The target is a Roadblock/LAMTOR2 domain-containing protein from a Nitrosopumilales archaeon.

Target sequence: MNMDPRVRFVGVLAKDAKLIEGGMRKEVSPLLPADKDDLFYLRIISHLKELKDLASTLGDLGYGFIKMAKISFVYLSLKDSRTLLVSMEPDVDPSFIIPTIRNYMVE

Starting binder: MRIEFTSEELAELMDLLADLFDEVERGGGSPEAKRRAQRELRRGLARIVERARERARRREEEERQ

Co-folded model of the target and the binder:
């Protein structure tokens, strides 16, 4: 149980980007010191809030992903302005799961 | 109806996704492996979401009474 899992974080964020439920996988080694891991996710969440503020102009946020050298993450809009945030190892290709998650969790 | 997920249900989703990604990698990323993983995802999501929906239905029923 010492292998890094492919999925590190699954959480649901409120409209104001507060984490409602979920979070980091319990046994994952952090990429950053513990206090800096929280800041990293807060920065991602703040960026998502900025995109959601543009919804009156650009339409509702649907989904997206960001790929970095050591981590990737996917976000999907849920009902009631909530957001599902998933982080994973960078070699993972999440494209094939997005339509299925949206079909089951948004509706 | 507002559907809420518990910590345990989100952990189940996390494990489901990790297992599916492992299966796709073992299958070399082939379209066939991805289709199999999608079927497993649909089954697992259906279980998770239905539990959350049943909880929401009971909550609404209690609030009306």

All structures and binding outcomes here come from computed models of the complex, and none has been measured.

The first candidate carries F5M+F21M+L45A, and predicted binding is far weaker than for the starting design, which remains the template, the best design so far. In the template, Phe5 rests on target Met105, Phe21 nestles among target residues including Val7, Pro94, Phe96 and Ile97, and Leu45 meets target Thr100, Ile101, Tyr104 and Met105. The mutant cannot be placed reliably. Losing both rings and most of the leucine probably removes too much hydrophobic packing.

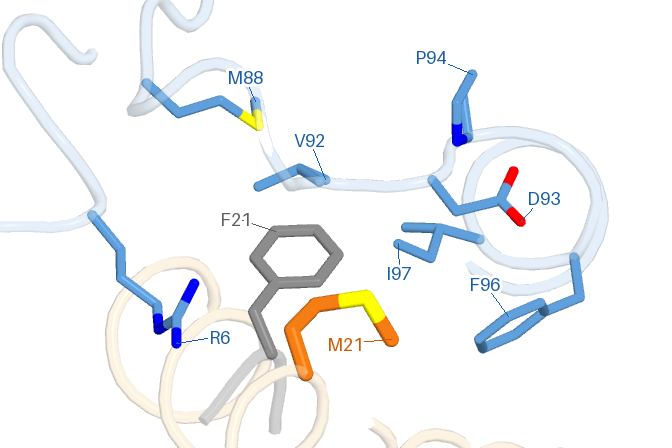
F21M beside target Arg6, Pro94, Phe96 and Ile97, with the old side chain gray, the new one orange and target residues blue. Dashes in these pictures mark polar contacts in a single prediction; only those that persist from model to model count as bonds in the text.

With L41Y, predicted affinity falls sharply. Leu41, on the binder's second helix, lies against target Ile97 and Thr100, and the tyrosine version has no dependable pose. A long, rigid ring with a polar tip may not fit where these helices meet.

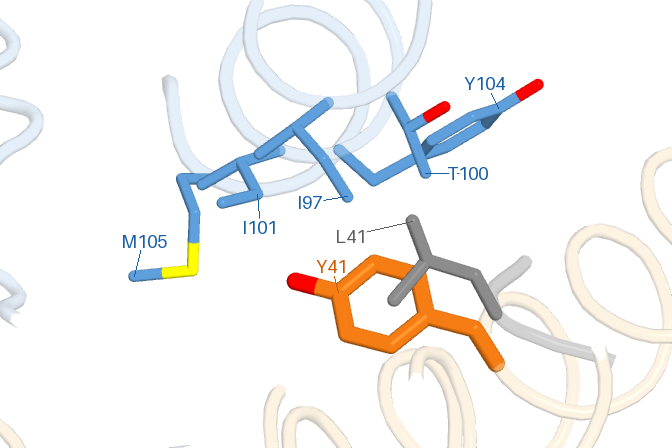
L41Y with target Ile97, Thr100, Ile101 and Tyr104.

L45Y, one turn further along, makes a much poorer predicted binder. The leucine fits among target Thr100, Ile101, Tyr104 and Met105, whereas tyrosine leaves the docking uncertain. This largely nonpolar patch seems to suit leucine's branched aliphatic shape better than a phenol.

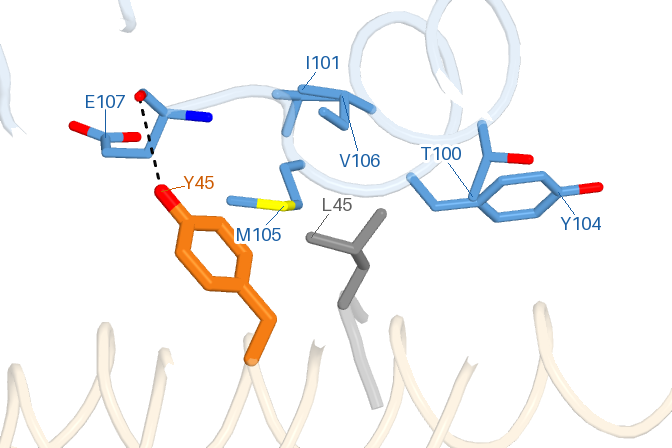
L45Y with target Thr100, Ile101, Tyr104 and Met105.

R42E leaves predicted affinity about the same, and the template keeps its arginine. Binder Arg42 leans on target Tyr104; glutamate holds that contact and also reaches target Thr100. Nearby, binder Gln38 moves its hydrogen bond from the backbone of target Phe96 to target Thr100. Tolerance of a charge reversal suggests that the sign of the charge matters little here.

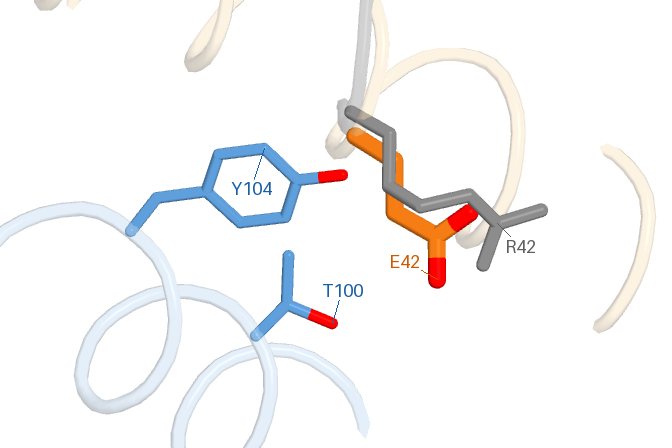
R42E next to target Thr100 and Tyr104.

Under E4Q+D15S+A18P, the modelled interface deteriorates badly. Binder position 4 only grazes the target to begin with, but Ser15 gives up the aspartate's salt bridge to target Arg25. Pro18 keeps the alanine's contact with target Val7 and adds target Val10 and Arg25, while binder Leu10 slips off target Val10 and Gly22. Proline cannot donate a backbone hydrogen bond and may distort the first helix, though the lost salt bridge could also contribute.

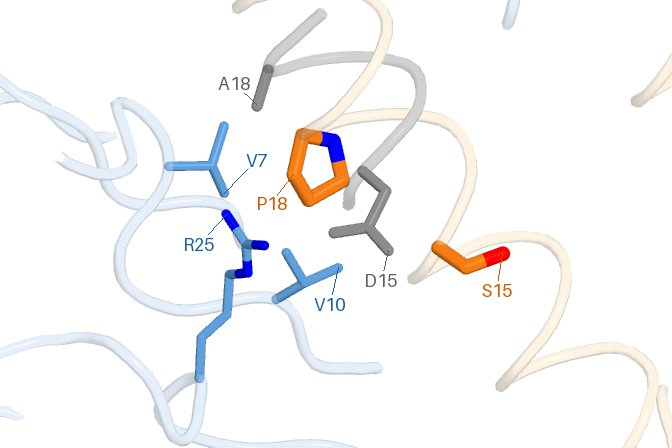
A18P and D15S near target Val7, Val10 and Arg25.

The candidate L10Q+R42L+L45M is a far poorer predicted binder. In the template, Leu10 covers target Val10, Val12, Glu21 and Gly22, while binder Arg42 and Leu45 both touch target Tyr104. No trustworthy complex emerges for the mutant. A polar amide facing the valines is a plausible cause, but it cannot be separated from the other mutations.

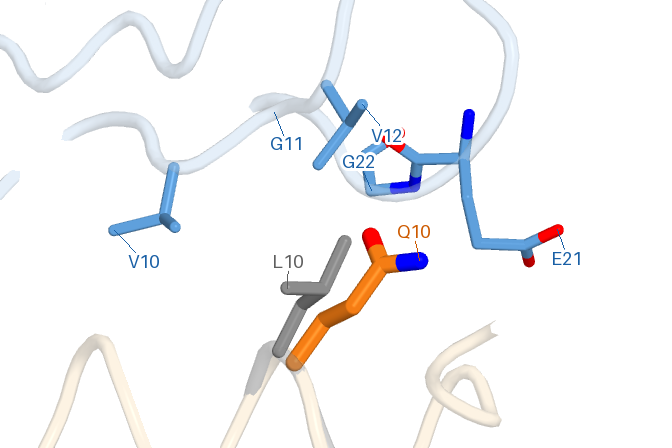
L10Q laid onto the template's pose, with target Val10, Val12, Glu21 and Gly22.

For F5V+S7D+L17E, predicted binding is much weaker. The binder finds no settled position, so only the old contacts offer clues. Valine shortens the side chain that reaches target Met105, and aspartate replaces a serine hydrogen-bonded to target Glu21, inviting repulsion. Binder Leu17 lightly touches target Val7, Val86, Ile97 and Ile101, surroundings in which a glutamate would probably be costly to bury.

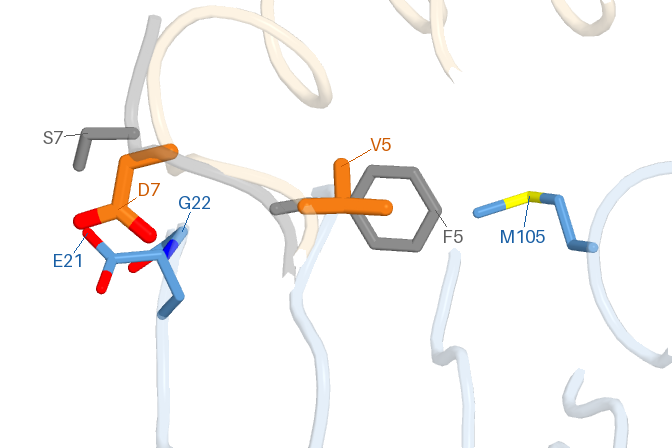
S7D and F5V overlaid on the template's pose, near target Glu21, Gly22 and Met105.

T6N+L10V+A46M makes predicted affinity fall steeply. Binder position 6 only brushes target Glu21 either way, and methionine at binder position 46 adds packing against target Tyr104. The shorter valine, however, no longer reaches target Val12, and hydrogen bonds from binder Ser7 to target Glu21 and from the backbone of binder Met14 to target Arg25 are lost. Leucine's reach may help seat the first helix.

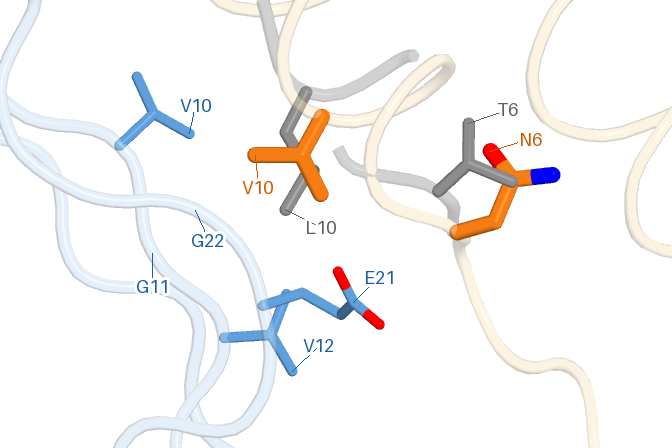
L10V and T6N near target Val10, Val12, Glu21 and Gly22.

With A18N, predicted affinity rises, and this candidate becomes the template. Alanine simply touches target Val7; asparagine keeps that contact and hydrogen-bonds to the backbone of target Arg6 and Val7. Its short amide appears well matched to the exposed main chain of this loop. Other contacts also adjust: binder Ser7 gains a hydrogen bond to the backbone of target Gly22, while binder Lys34 loses its salt bridge to target Asp93.

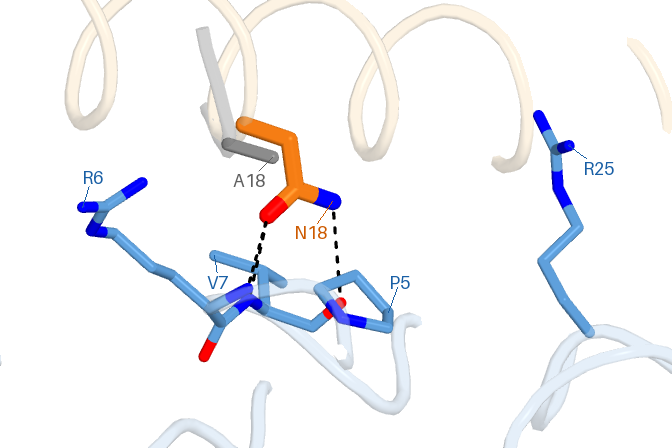
A18N beside target Pro5, Arg6, Val7 and Arg25.

N18M, at the same position, makes the modelled interface deteriorate severely. Methionine spreads across target Pro5, Arg6 and Val7, but forms neither of the asparagine's hydrogen bonds to the backbone. Since alanine also offers only packing, the advantage of asparagine probably lies in those bonds.

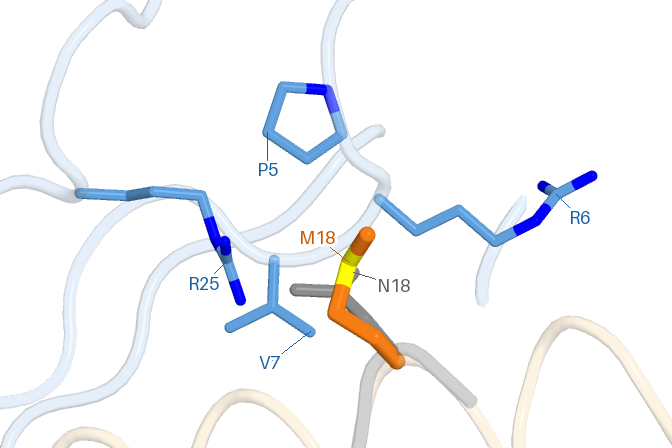
N18M beside target Pro5, Arg6, Val7 and Arg25.

For L10K+F21I+D22E, predicted binding is far weaker, and the pose cannot be trusted. Lysine would bring a charge to where leucine covers target Val10 and Val12, and isoleucine lacks the broad ring that spans target Val7, Val92, Pro94, Phe96 and Ile97. Glutamate preserves the charge that pairs with target Arg6, so it seems the least likely cause.

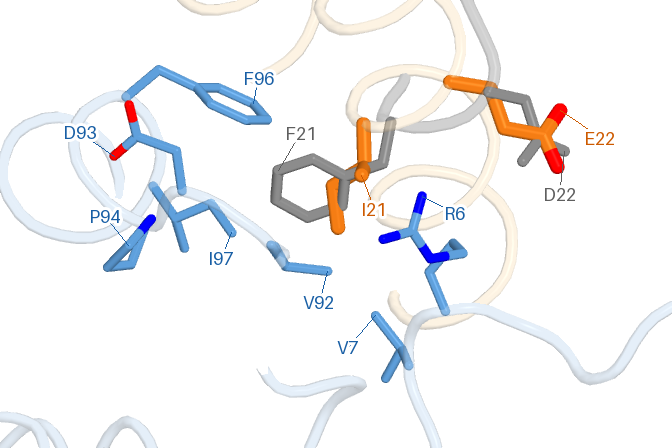
F21I and D22E with target Arg6, Val7, Pro94, Phe96 and Ile97.

I3M+D15E+D22L is a better predicted binder, and all three mutations enter the template. Binder Ile3 has no consistent contact in the outgoing template, whereas Met3 hydrogen-bonds through its backbone to target Arg82, as isoleucine does in the starting design. Binder Glu15 maintains the salt bridge to target Arg25, and Leu22 trades a salt bridge with target Arg6 for packing against it. Binder Leu17 also settles onto target Val86 and Ile97. Closer nonpolar packing may explain the gain, but no single mutation can be credited.

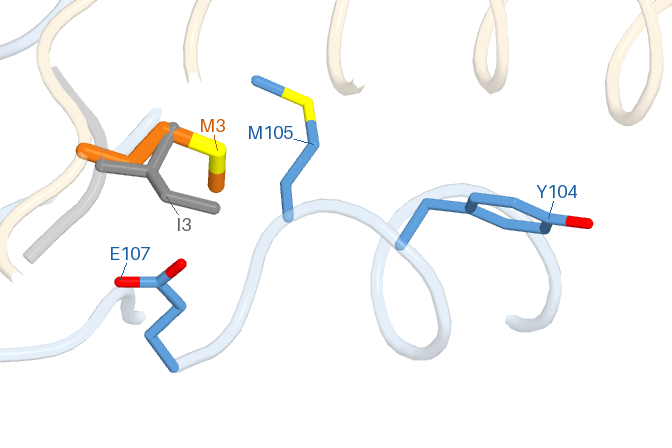
I3M near target Tyr104, Met105 and Glu107.

With S7T+L17K+A37E, predicted affinity falls a long way. The template's Ser7 lies against target Glu21, its Leu17 against target Val86 and Ile97, and its Ala37 against target Phe96. The mutant's placement is unresolved, plausibly because two of the mutations point charges at hydrophobic surfaces.

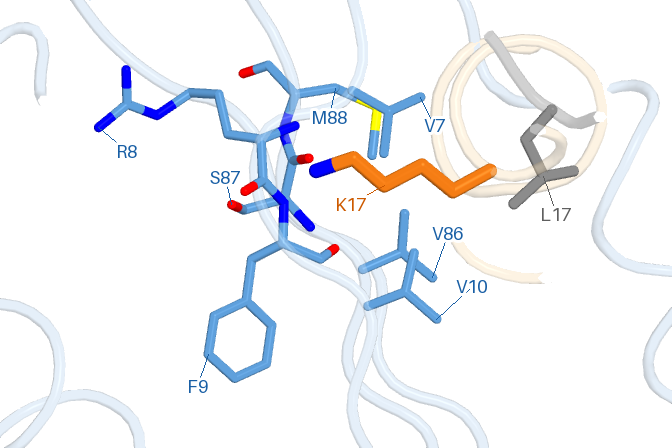
L17K laid onto the template's pose, with target Val7, Val10, Val86 and Met88.

L10R+K34R+L41K yields a much poorer predicted binder with no reliable docking. Arginine at binder position 34 could in principle keep the lysine's salt bridge to target Asp93, which is present again in this template. The likelier trouble is charge in place of two leucines, one facing target Val10 and Val12, the other target Ile97 and Thr100.

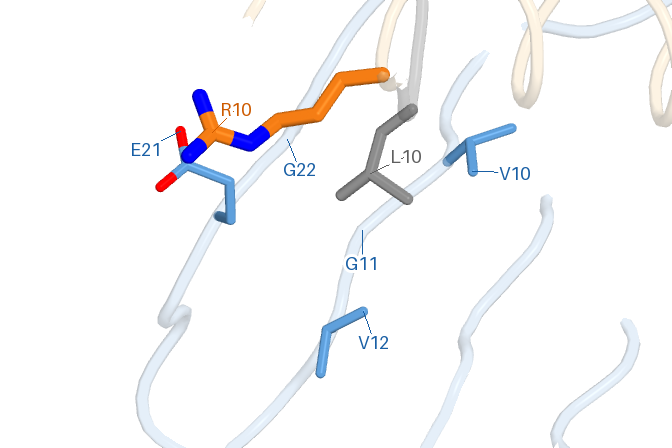
L10R overlaid on the template's pose, near target Val10, Val12, Glu21 and Gly22.

Under A11R+L20A+V24A, the modelled interface improves, and this set is carried forward as the template. Binder position 11 makes no lasting target contact before or after. Binder Ala20 only skims target Phe96 and Ile97, where leucine presses on Phe96, while binder Ala24 retains the valine's contact with that ring. Smaller side chains may accommodate the ring more comfortably, but the contacts do not explain the improvement.

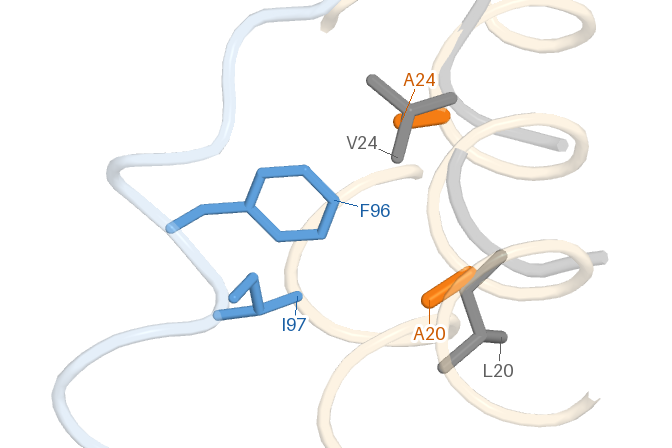
L20A and V24A next to target Phe96 and Ile97.

For A24L+A37K+V49L, predicted binding is much weaker. Both template alanines touch target Phe96, and binder Val49 rests on target Tyr104. All three replacements are larger, and no credible pose results. Crowding around target Phe96 is a reasonable guess, although the new charge or the leucine near target Tyr104 may share the blame.

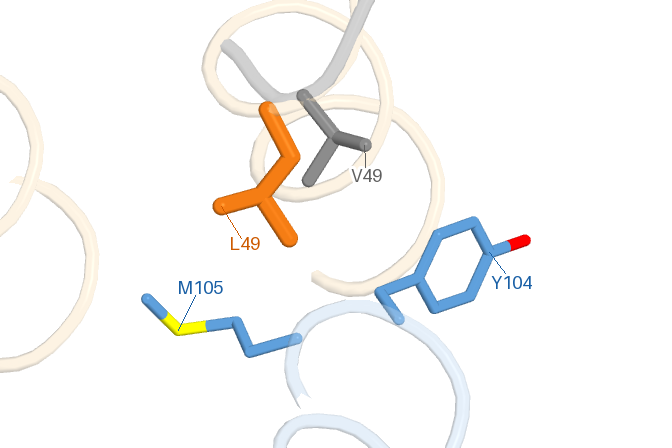
V49L laid onto the template's pose, with target Tyr104 and Met105.

L17Q alone makes predicted affinity fall drastically. The leucine sits against target Val86 and Ile101. With glutamine the binder shifts, leaving that side chain faintly touching target Leu42 and Ser46. Binder Leu10 leaves target Val10, and binder Arg2 loses its salt bridge to target Asp80. Because glutamine is close to leucine in size, polarity is the probable problem, consistent with the earlier candidates carrying glutamate or lysine here.

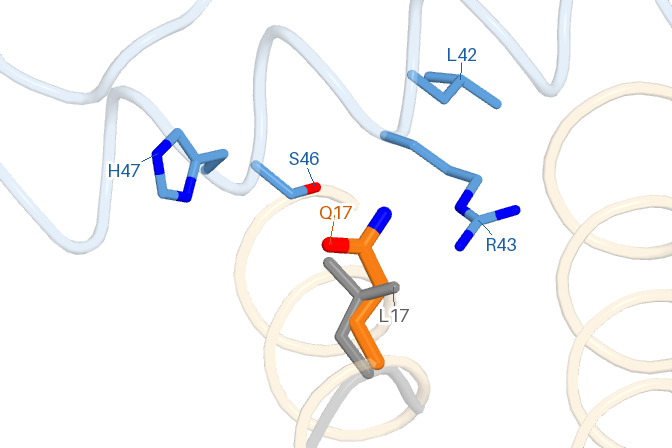
L17Q with the template laid onto the new pose, near target Leu42, Arg43, Ser46 and His47.

The candidate M14Y+A20V+L41M is a poorer predicted binder. Like the methionine it replaces, binder Tyr14 touches target Val7, Val10 and Arg25, but it exchanges target Phe9 for Arg8 and hydrogen-bonds to the Val7 backbone. Binder Val20 gains packing on target Phe96, and binder Met41 adds target Ile101. Meanwhile, binder Leu10, Leu13 and Leu17 lose target Val10, Leu84 and Ile101, respectively. The local gains may come at the cost of unseating this row of leucines.

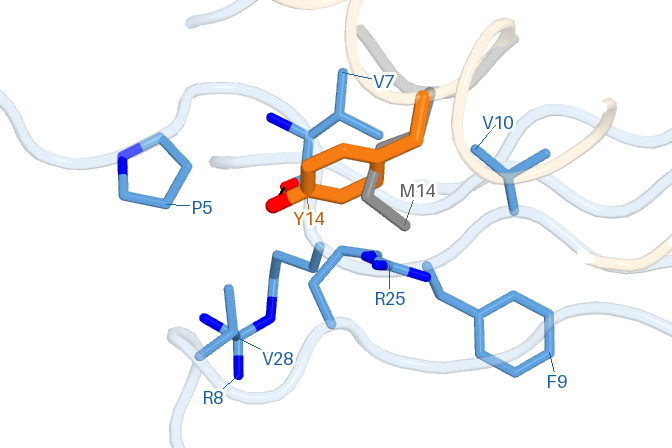
M14Y among target Val7, Arg8, Phe9, Val10 and Arg25.

The best design overall is the last template, carrying I3M+A11R+D15E+A18N+L20A+D22L+V24A. Its predicted binding is far stronger than that of the starting design, and its interface is modelled with confidence.

Final binder: MRMEFTSEELRELMELLNDAFLEAERGGGSPEAKRRAQRELRRGLARIVERARERARRREEEERQ

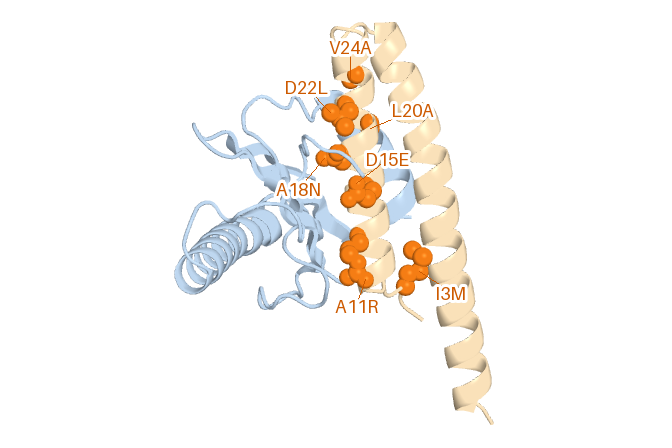
The whole final complex, with the target pale blue, the binder pale orange and side chains that differ from the start as orange spheres.

The predictions favor a binder with a closely fitted hydrophobic face across both helices. On the first, Leu10, Leu13, Met14 and Leu17 cover the target's strands around Val10, Val12, Leu84 and Val86, and binder Phe21 sets its ring among target Val7, Met88, Pro94, Phe96 and Ile97. On the second, Leu41, Leu45 and Val49 follow the target helix from Ile97 to Met105. Single mutations support leucine at binder positions 17, 41 and 45; the case for Leu10 and Phe21 rests on combined mutations.

At the rim, the best-supported polar choice is binder Asn18, bonded to the backbone of target Arg6 and Val7. The favored design also pairs binder Arg2, Glu15, Glu25 and Lys34 with target Asp80, Arg25, Arg6 and Asp93, respectively, and has alanines at binder positions 20, 24 and 37 around target Phe96, though none of these is tested alone. Binder position 42 accepts either charge. The models argue against polar or charged side chains at binder positions 10 and 17, tyrosine at 41 or 45, and methionine at 18, and more tentatively against proline in the first helix and added bulk around target Phe96.